Replacements in a nanobody modelled against a DUF302 domain-containing protein

The target was a DUF302 domain-containing protein from Actinomycetes: MNLRTRHLQVFGVIDHAAAARTAGLTMLFETVIVFGNPAVGTALMLADPRIGYDLPMRMLVRALPTGGSEIVYRDPMTLASEYDLADVVPVLEKLSSLLLDIADGIR

The starting nanobody, numbered sequentially rather than by an antibody scheme, was: QVKLEESGGGSVQAGGSLRLSCAASGHISSIRIMGWFRQVPGKEREGVARIESDSGYPWYADSVRDRFTISQDNAKNTVYLQMNSLKLEDTAIYYCTLYPIEGGYILLRKRVWGQGTQVTVSS

Folding the sequences together gives this model.
């Protein structure tokens, strides 16, 4: 996974389809990858400690009913409207660019 | 839906400059990122430069940093790529791309590609 070459740590993988199966239910593949760079996360939390609720970043990979897959992630710049991050906007912009690189690399 | 129209490609001698333009039209709800990829025949497309629509924050591939400048005119939903000090290895088809935002999310399946414009650098 390209995450390690970008100094990213995978904190977890949430396999929703597998979880559904343990409950006796069936759903299409849907998996959340939870990852981050502790230095980036710390910089954001030092600016506004409440943002720890929305960190680390997550990326959704899911199967489409029509075939193929979709990659979805939340734009980190939306966090600037919810938290006091004015002094660290460049960190959010770098994070936004990094997420796009990762998403484009998964394909 | 959304269409991208590239222009400004062509032939130039090494050391020269070109300026690419890409205008977005159609049903544009919200543009989050516009940018450029390039492709040499037989190789995969590679990212060149991107710009975030609201902030103007740019990103550049290492191979083009300090030689290329991306900019935008949000009133026209247009981005530009100023390519200076062009090298033979910059020869490629350059594709404009656009990433819309929906409900605060980037969905990769919604990414839009242009048809590409050829850039040829000769010695």
């Amino acid at each position: 996974m390209n995450l390690r070459t970008r100094h990213l740590q995978v904190f977890g993988v949430i396999d929703h389809a597998a979880a559904a199966r343990t409950a006796g239910l069936t759903m299409l593949f849907e998996t959340v990858i939870v990852f981050g760079n502790p230095a980036v996360g710390t910089a954001l939390m030092l600016a506004d400690p409440r943002i720890g609720y929305d960190l680390p970043m997550r990326m959704l990979v899911r199967a489409l009913p029509t075939g193929g897959s979709e990659i979805v992630y939340r734009d980190p710049m939306t966090l600037a409207s919810e938290y006091d991050l004015a002094d660290v906007v460049p960190v959010l912009e770098k994070l936004s660019s990094l997420l796009l690189d990762i998403a484009d690399g998964i394909r | 839906q959304v269409k991208l129209e590239e222009s400004g490609g062509g032939s130039v001698q090494a050391g020269g400059s070109l300026r690419l333009s890409c205008a977005a039209s159609g049903h544009i709800s919200s543009i989050r990122i516009m940018g450029w990829f390039r492709q040499v025949p037989g190789k995969e497309r590679e990212g060149v430069a991107r710009i975030e629509s609201d902030s103007g924050y740019p990103w550049y591939a290492d191979s083009v940093r300090d030689r290329f400048t991306i900019s935008q005119d949000n009133a026209k939903n247009t981005v530009y790529l100023q390519m200076n000090s062009l090298k033979l290895e910059d020869t490629a088809i350059y594709y404009c791309t656009l990433y819309p935002i929906e409900g605060g999310y980037i969905l990769l399946r919604k990414r839009v590609w242009g048809q590409g414009t050829q850039v040829t650098v000769s010695s």

All complexes were modelled, and all outcomes were predicted rather than measured.

The first mutant carried Ile106→Phe in the binder's CDR3, where isoleucine lay against target Tyr73 and shared a backbone hydrogen bond with it. The replacement seemed to leave predicted affinity lower, so the starting design remained the running best. Phenylalanine kept both interactions and also reached target Asp75, so the contacts did not explain the loss.

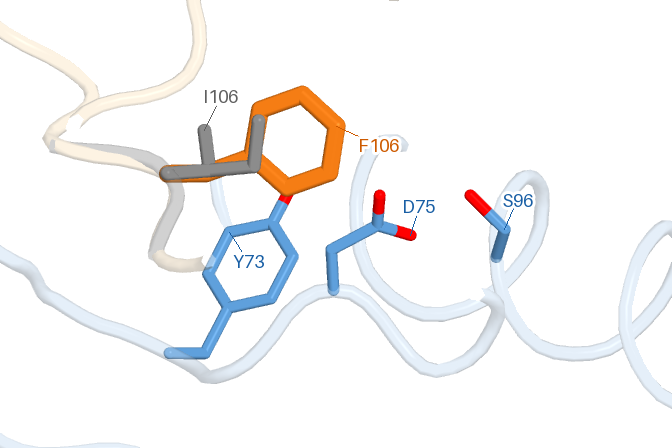
Ile106→Phe near target Tyr73, Asp75 and Ser96, with the old side chain gray, the new one orange and target residues blue. Only one of the repeated predictions is pictured each time, with dashes for its possible hydrogen bonds; only those that persist from model to model count as bonds in the text.

Ile106→Asp put a negative charge in the same place beside target Tyr73. Following this replacement, the binder was predicted to bind far more weakly, and isoleucine stayed. No reliable pose emerged, but a carboxylate would plausibly be unwelcome between the target's aromatic ring and its acidic Asp75.

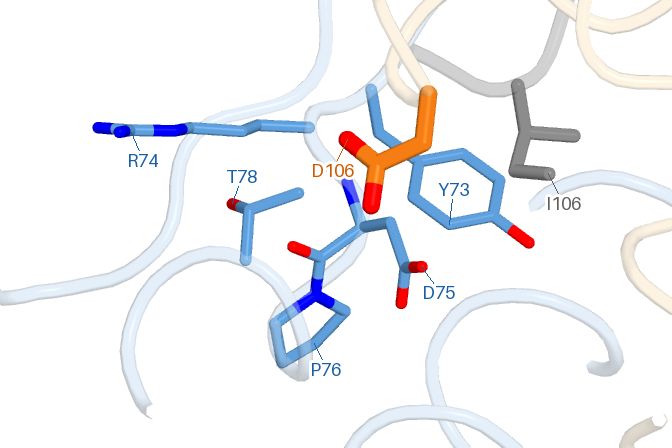
Ile106→Asp laid onto the earlier pose, near target Tyr73, Arg74 and Asp75.

Tyr57→Arg in CDR2 came with Tyr99→Arg in CDR3. Tyr57 had rested on target Glu93 and Lys94, while Tyr99 had touched target Leu100 and hydrogen-bonded to target Asp104. With both arginines in place, predicted binding was far weaker than for the running best, and neither was kept. The complex could not be modelled with confidence. Removing two rings from the target's helical surface may have been costly, but their effects could not be separated.

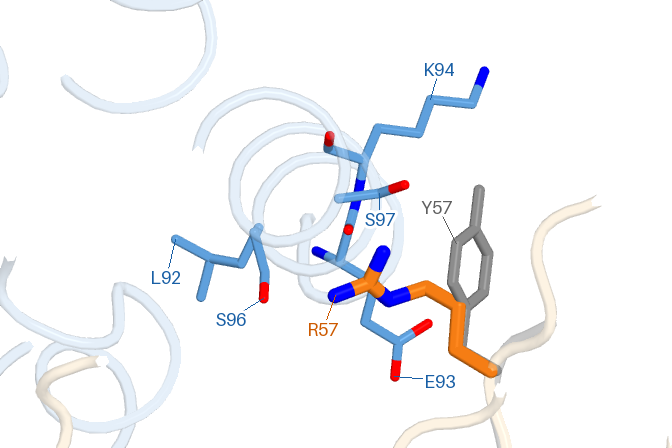
Tyr57→Arg laid onto the earlier pose, near target Glu93, Lys94 and Ser97.

Leu108→Met and Arg109→Ser changed neighbours in CDR3. Leucine had touched target Ile71, Tyr73 and Ala103; arginine had formed a salt bridge with target Glu70 while lying near target Arg62. With this pair in place, the target was predicted to be engaged better, and the mutant became the running best. Methionine kept the backbone hydrogen bond to target Ile71 and exchanged contact with target Tyr73 for Leu100 and Asp104. Serine hydrogen-bonded to Glu70. Either methionine's flexible reach or relief from repulsion by Arg62 could have helped.

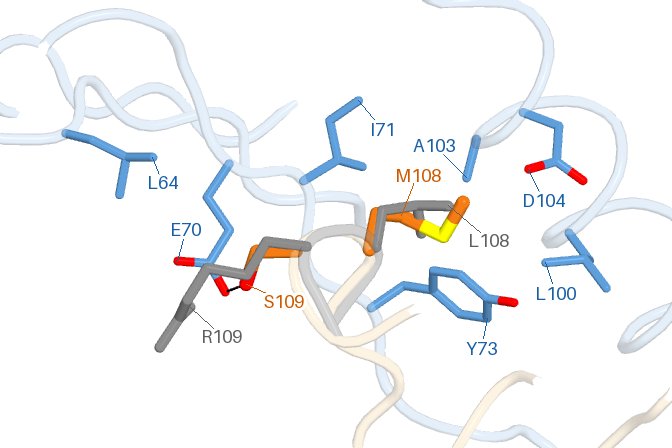
Leu108→Met and Arg109→Ser with target Glu70, Ile71, Leu100, Ala103 and Asp104.

Tyr57→Arg was next paired with Tyr99→Phe. In the running best, Tyr57 touched target Glu93, and Tyr99 touched target Leu100 and Asp104. In this mutant, predicted recognition of the target was much poorer, and the pair was dropped. Arg57 lay against target Met77, and binder Arg32 lost its hold on target Asp75 and Ser96. Phe99 still met Leu100 but lacked the hydroxyl to bond with Asp104, a possible cause that this double replacement could not isolate.

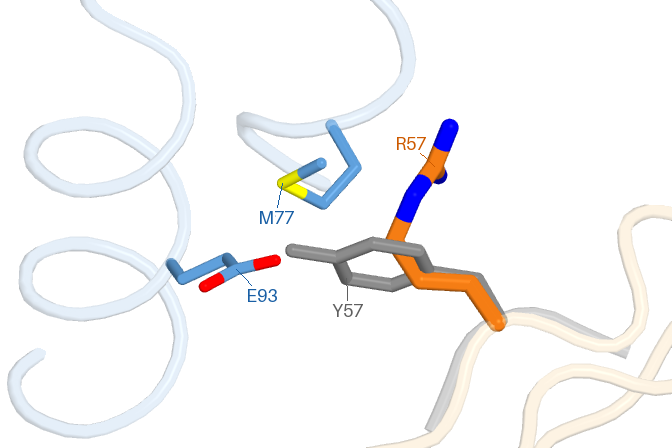
Tyr57→Arg near target Met77 and Glu93, with the old binder laid onto the new pose.

Tyr99→Asp and Gly104→Asp replaced that same CDR3 tyrosine and a glycine whose backbone bonded to target Asp75. With these introduced, predicted affinity fell sharply, and both were discarded. Binder Asp99 made no lasting contact, and binder Arg32 again let go. The binder's new Asp104 kept the backbone bond and touched target Thr78, but sat near target Glu82. Lost packing and repulsion between acids probably contributed.

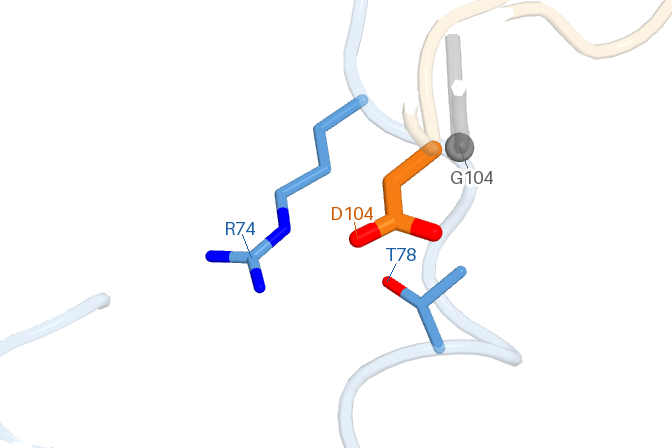
Gly104→Asp with target Arg74 and Thr78.

Ile106→Tyr returned to the binder position resting on target Tyr73. It appeared to leave predicted affinity far lower and was not kept. The model gave no trustworthy pose; as with aspartate, a polar group may have suited this spot poorly.

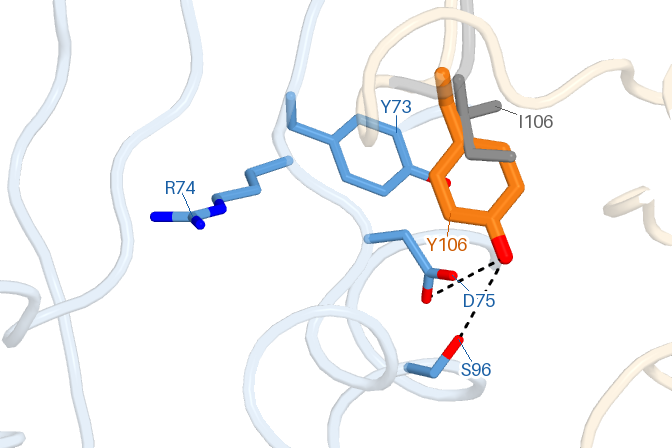
Ile106→Tyr with target Tyr73, Arg74, Asp75 and Ser96.

Glu52→Arg reversed a CDR2 charge that had sat near target Glu93 while hydrogen-bonding to target Ser96. Following the replacement, the binder was predicted to bind more strongly and became the running best. Arginine kept the Ser96 bond, touched target Met77 and formed salt bridges with target Asp75 and Glu93. Turning repulsion into attraction likely outweighed the accompanying loss of binder Arg32's contacts with Asp75 and Ser96.

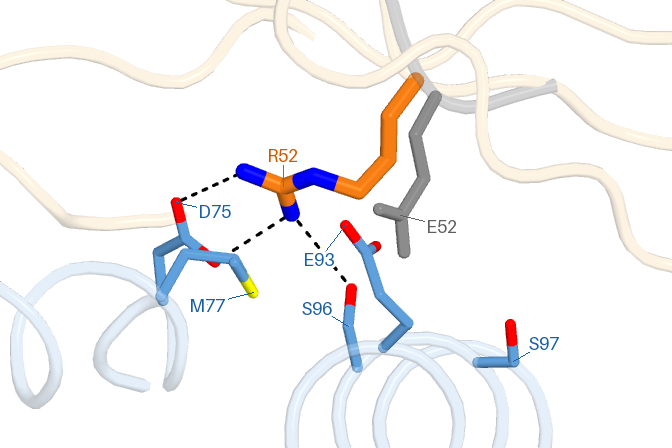
Glu52→Arg with target Asp75, Met77, Glu93 and Ser96.

Arg50→Leu in CDR2 arrived with Leu107→Tyr in CDR3. Arg50 had bonded to target Ser97 and Asp101 and touched target Leu100; Leu107 had lain on target Glu70 and Val72. With both in place, predicted binding was stronger, making this the running best. Tyr107 retained Val72, while binder Leu50 and framework Phe37 met the target's Ile106, whose backbone bonded to framework Gly47. This new hydrophobic cluster was a plausible source of the gain, although neither replacement was tried alone.

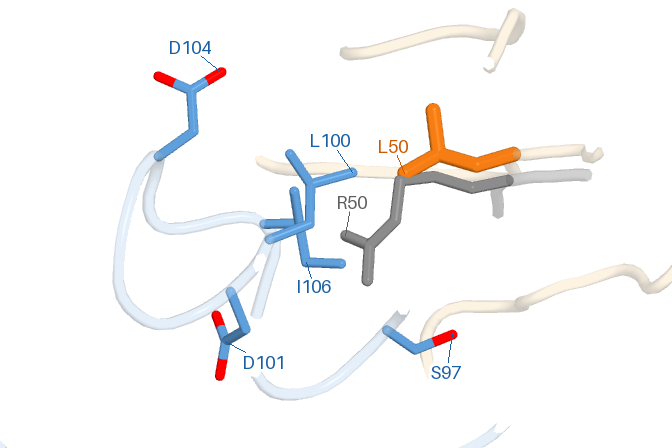
Arg50→Leu with target Ser97, Leu100, Asp101 and Ile106.

Ile31→Ser changed a CDR1 residue with no stable target contact, alongside Ile106→Phe, where the binder now touched target Tyr73 and Asp75. The target was predicted to be engaged about as well as by the running best, which was retained. Ser31 stayed free and phenylalanine kept isoleucine's contacts. Its earlier penalty perhaps depended on the surrounding design.

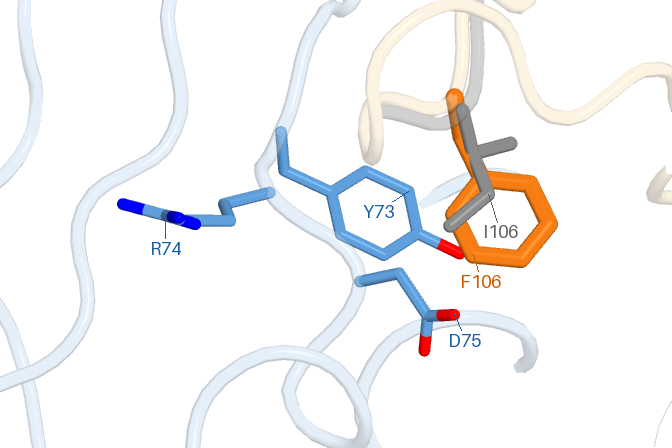
Ile106→Phe with target Tyr73, Arg74 and Asp75.

Arg111→Phe replaced a CDR3 residue that formed a salt bridge with target Asp104. In this mutant, predicted recognition was far poorer, so arginine stayed. Phenylalanine leaned on target Arg107, but the bridge was gone, and binder Phe37, Gly47 and Leu50 all lost target Ile106. The bridge may therefore have steadied that neighbouring cluster too.

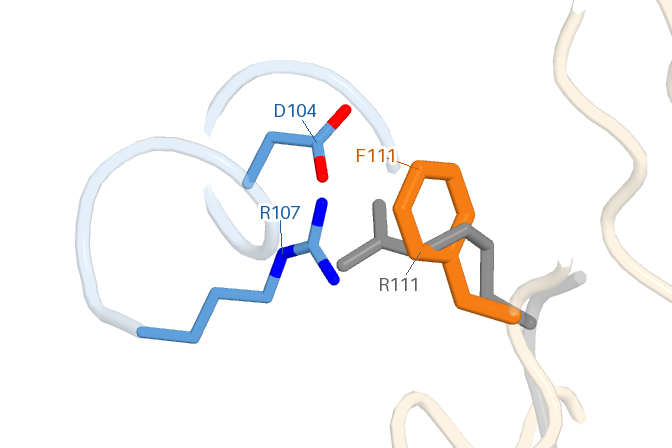
Arg111→Phe with target Asp104 and Arg107.

Tyr107→Gln exchanged the binder ring lying on target Val72 for an amide. With it introduced, predicted affinity held steady, and the running best was unchanged. Glutamine also touched Val72, suggesting that the contact did not require a ring.

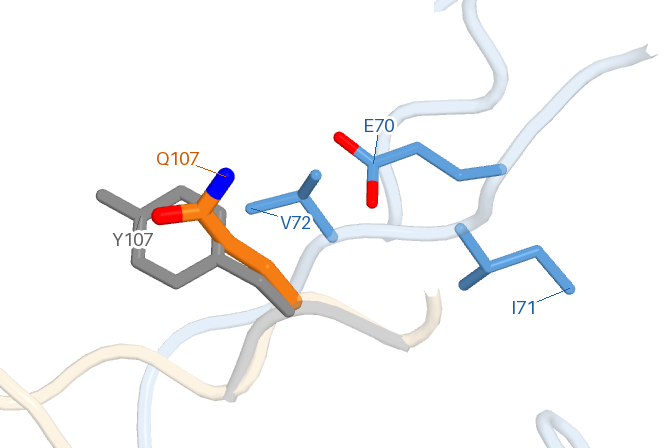
Tyr107→Gln with target Glu70, Ile71 and Val72.

Ile106→Val shortened the binder side chain against target Tyr73 and Asp75. This seemed to leave predicted affinity where it was, and it was not carried forward. Valine kept its packing and backbone bond with Tyr73 but no longer reached Asp75, a contact that apparently mattered little.

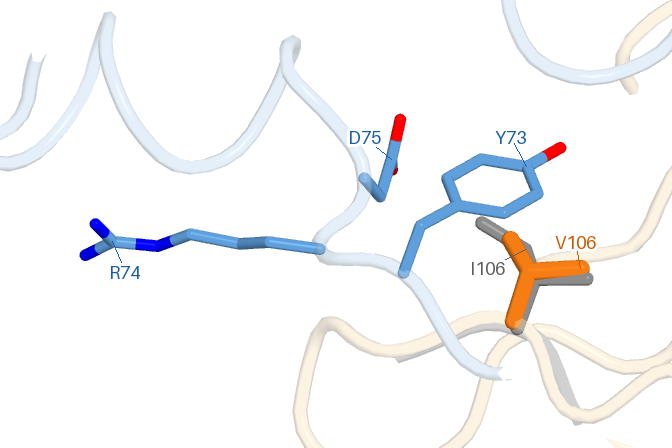
Ile106→Val with target Tyr73, Arg74 and Asp75.

Arg52→Tyr replaced the binder arginine then contacting target Asp75, Met77 and Ser96. Following this, the binder was predicted to bind more weakly, and arginine was retained. Tyrosine kept only Met77, so the missing salt bridge and hydrogen bond were the likely cost.

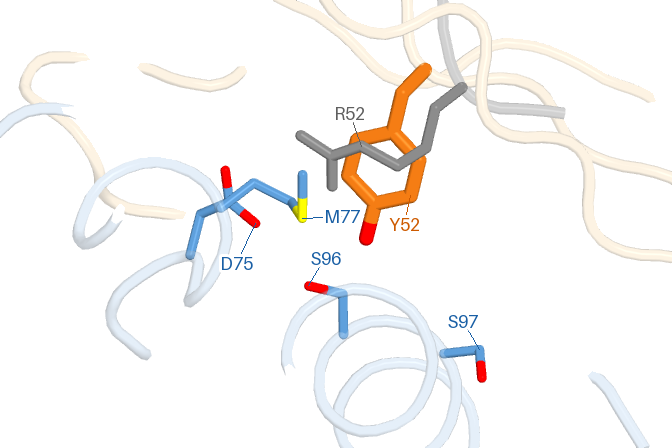
Arg52→Tyr with target Asp75, Met77 and Ser96.

Tyr57→Gln altered the CDR2 residue resting on target Glu93. With it in place, predicted binding was about the same as for the running best, which stood. Glutamine preserved that contact, so the ring looked dispensable here. This hinted that the earlier losses with Tyr57→Arg arose from arginine itself or from replacing Tyr99.

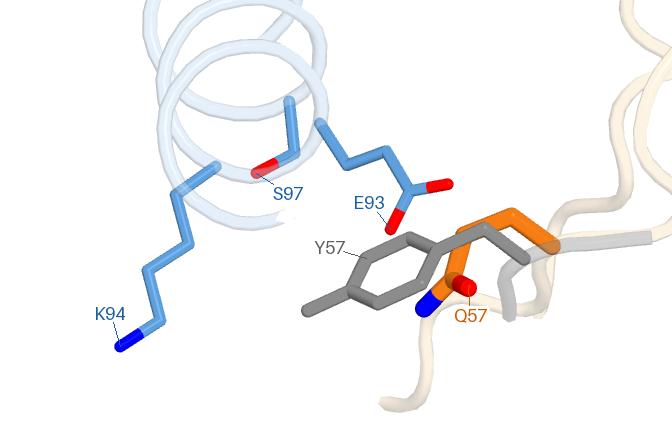
Tyr57→Gln with target Glu93, Lys94 and Ser97.

Arg32→Tyr, at a CDR1 position by now without a steady partner, accompanied Ile106→Phe beside target Tyr73 and Asp75. The target was predicted to be engaged about as well as before, and neither was adopted. Tyr32 found no partner either, and Phe106 matched isoleucine's contacts, which probably explained the indifference.

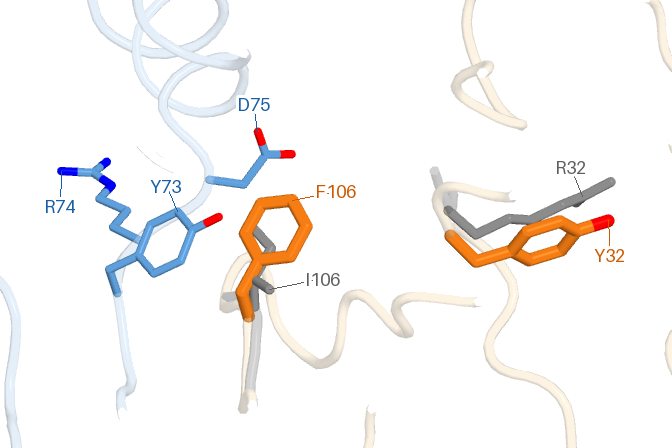
Ile106→Phe and Arg32→Tyr, with target Tyr73, Arg74 and Asp75.

Ile106→Ala cut the binder side chain on target Tyr73 and Asp75 down to a methyl group. In this mutant, predicted recognition was intact, though isoleucine remained in the running best. Alanine still touched Tyr73 and bonded to its backbone, suggesting that backbone pairing mattered more here than bulk.

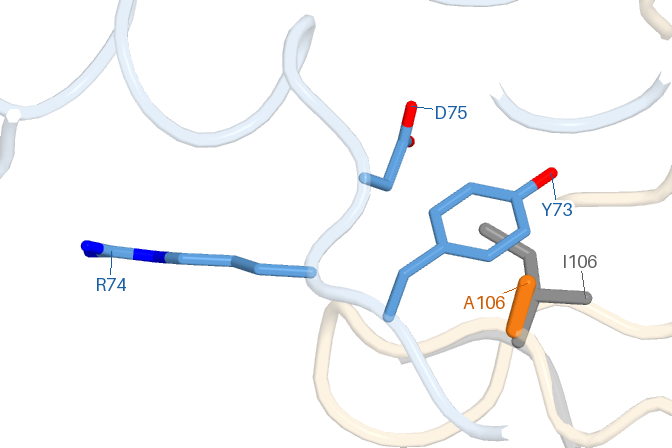
Ile106→Ala with target Tyr73, Arg74 and Asp75.

Asp54→Arg reversed a CDR2 charge near target Asp75, together with Ile106→Phe against target Tyr73 and Asp75. With both introduced, predicted affinity held steady, and neither was kept. Arg54 made no lasting contact, Phe106 preserved the existing ones, and binder Arg52 regained a bridge to target Glu93. The contacts did not explain why these apparently better charge pairings brought no net gain.

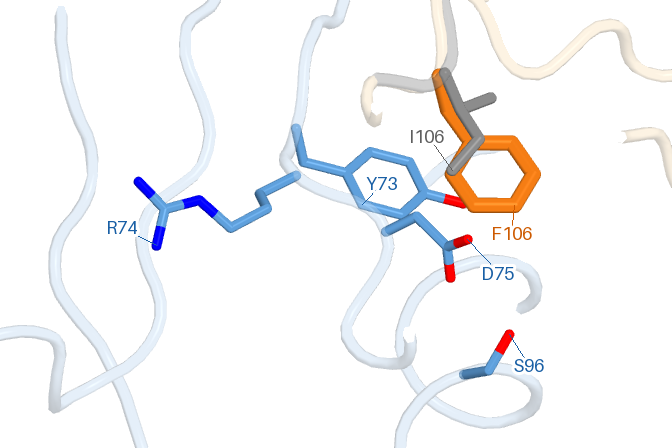
Ile106→Phe with target Tyr73, Arg74, Asp75 and Ser96.

Arg52→Tyr was combined with Met108→Leu. Arginine had engaged target Asp75, Met77 and Ser96, and methionine had touched target Ile71, Ala103 and Asp104. The pair appeared to leave predicted affinity lower and was dropped. Tyrosine touched Met77 and hydrogen-bonded to Asp75, while leucine kept methionine's contacts and added target Tyr73. Since Arg52→Tyr alone had also fared worse, losing arginine was the likelier cause.

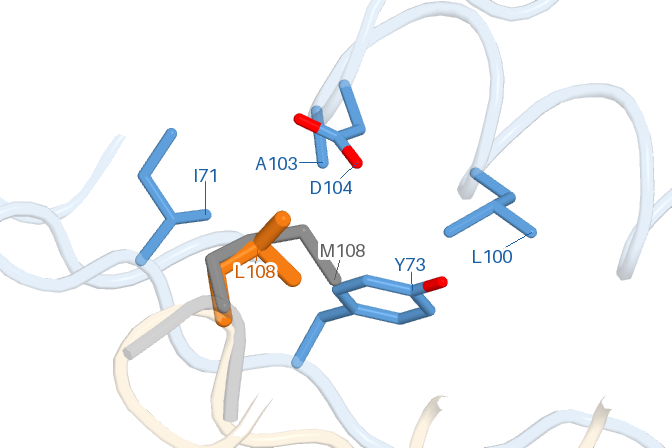
Met108→Leu with target Ile71, Tyr73, Ala103 and Asp104.

The best design overall carried Arg50→Leu, Glu52→Arg, Leu107→Tyr, Leu108→Met and Arg109→Ser. Its interface was modelled with confidence, and it was predicted to bind far better than the starting nanobody.

Its sequence was: QVKLEESGGGSVQAGGSLRLSCAASGHISSIRIMGWFRQVPGKEREGVALIRSDSGYPWYADSVRDRFTISQDNAKNTVYLQMNSLKLEDTAIYYCTLYPIEGGYIYMSKRVWGQGTQVTVSS

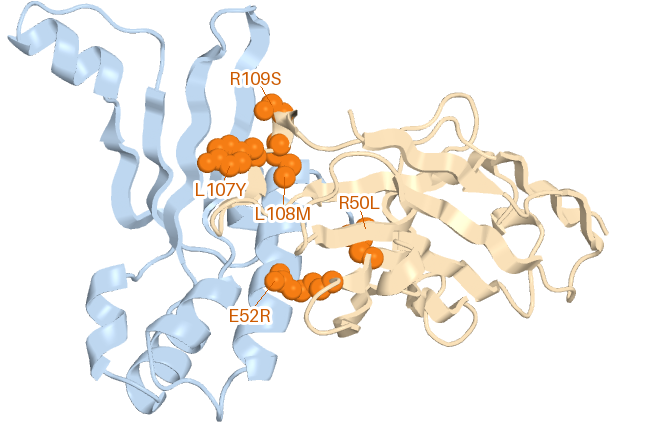
The whole final complex, with the target pale blue, the binder pale orange and side chains differing from the start as orange spheres.

Taken together, the predictions favored a CDR3 whose backbone at positions 104, 106 and 108 paired with target Asp75, Tyr73 and Ile71. Binder position 106 accepted nonpolar side chains from alanine to phenylalanine in the improved design, although phenylalanine hurt at the start. Position 107 accepted tyrosine or glutamine, and Met108 with Ser109 was favored as a pair.

The predictions also favored arginine at binder positions 52 and 111, facing target Asp75 and Asp104, each supported by single replacements. Less directly, they favored keeping binder Tyr99 against target Leu100 and Asp104, and a nonpolar Leu50 joining framework Phe37 around target Ile106. They argued against aspartate or tyrosine at binder position 106, against introducing acids at 99 and 104 together, and against trading either key arginine for an aromatic ring.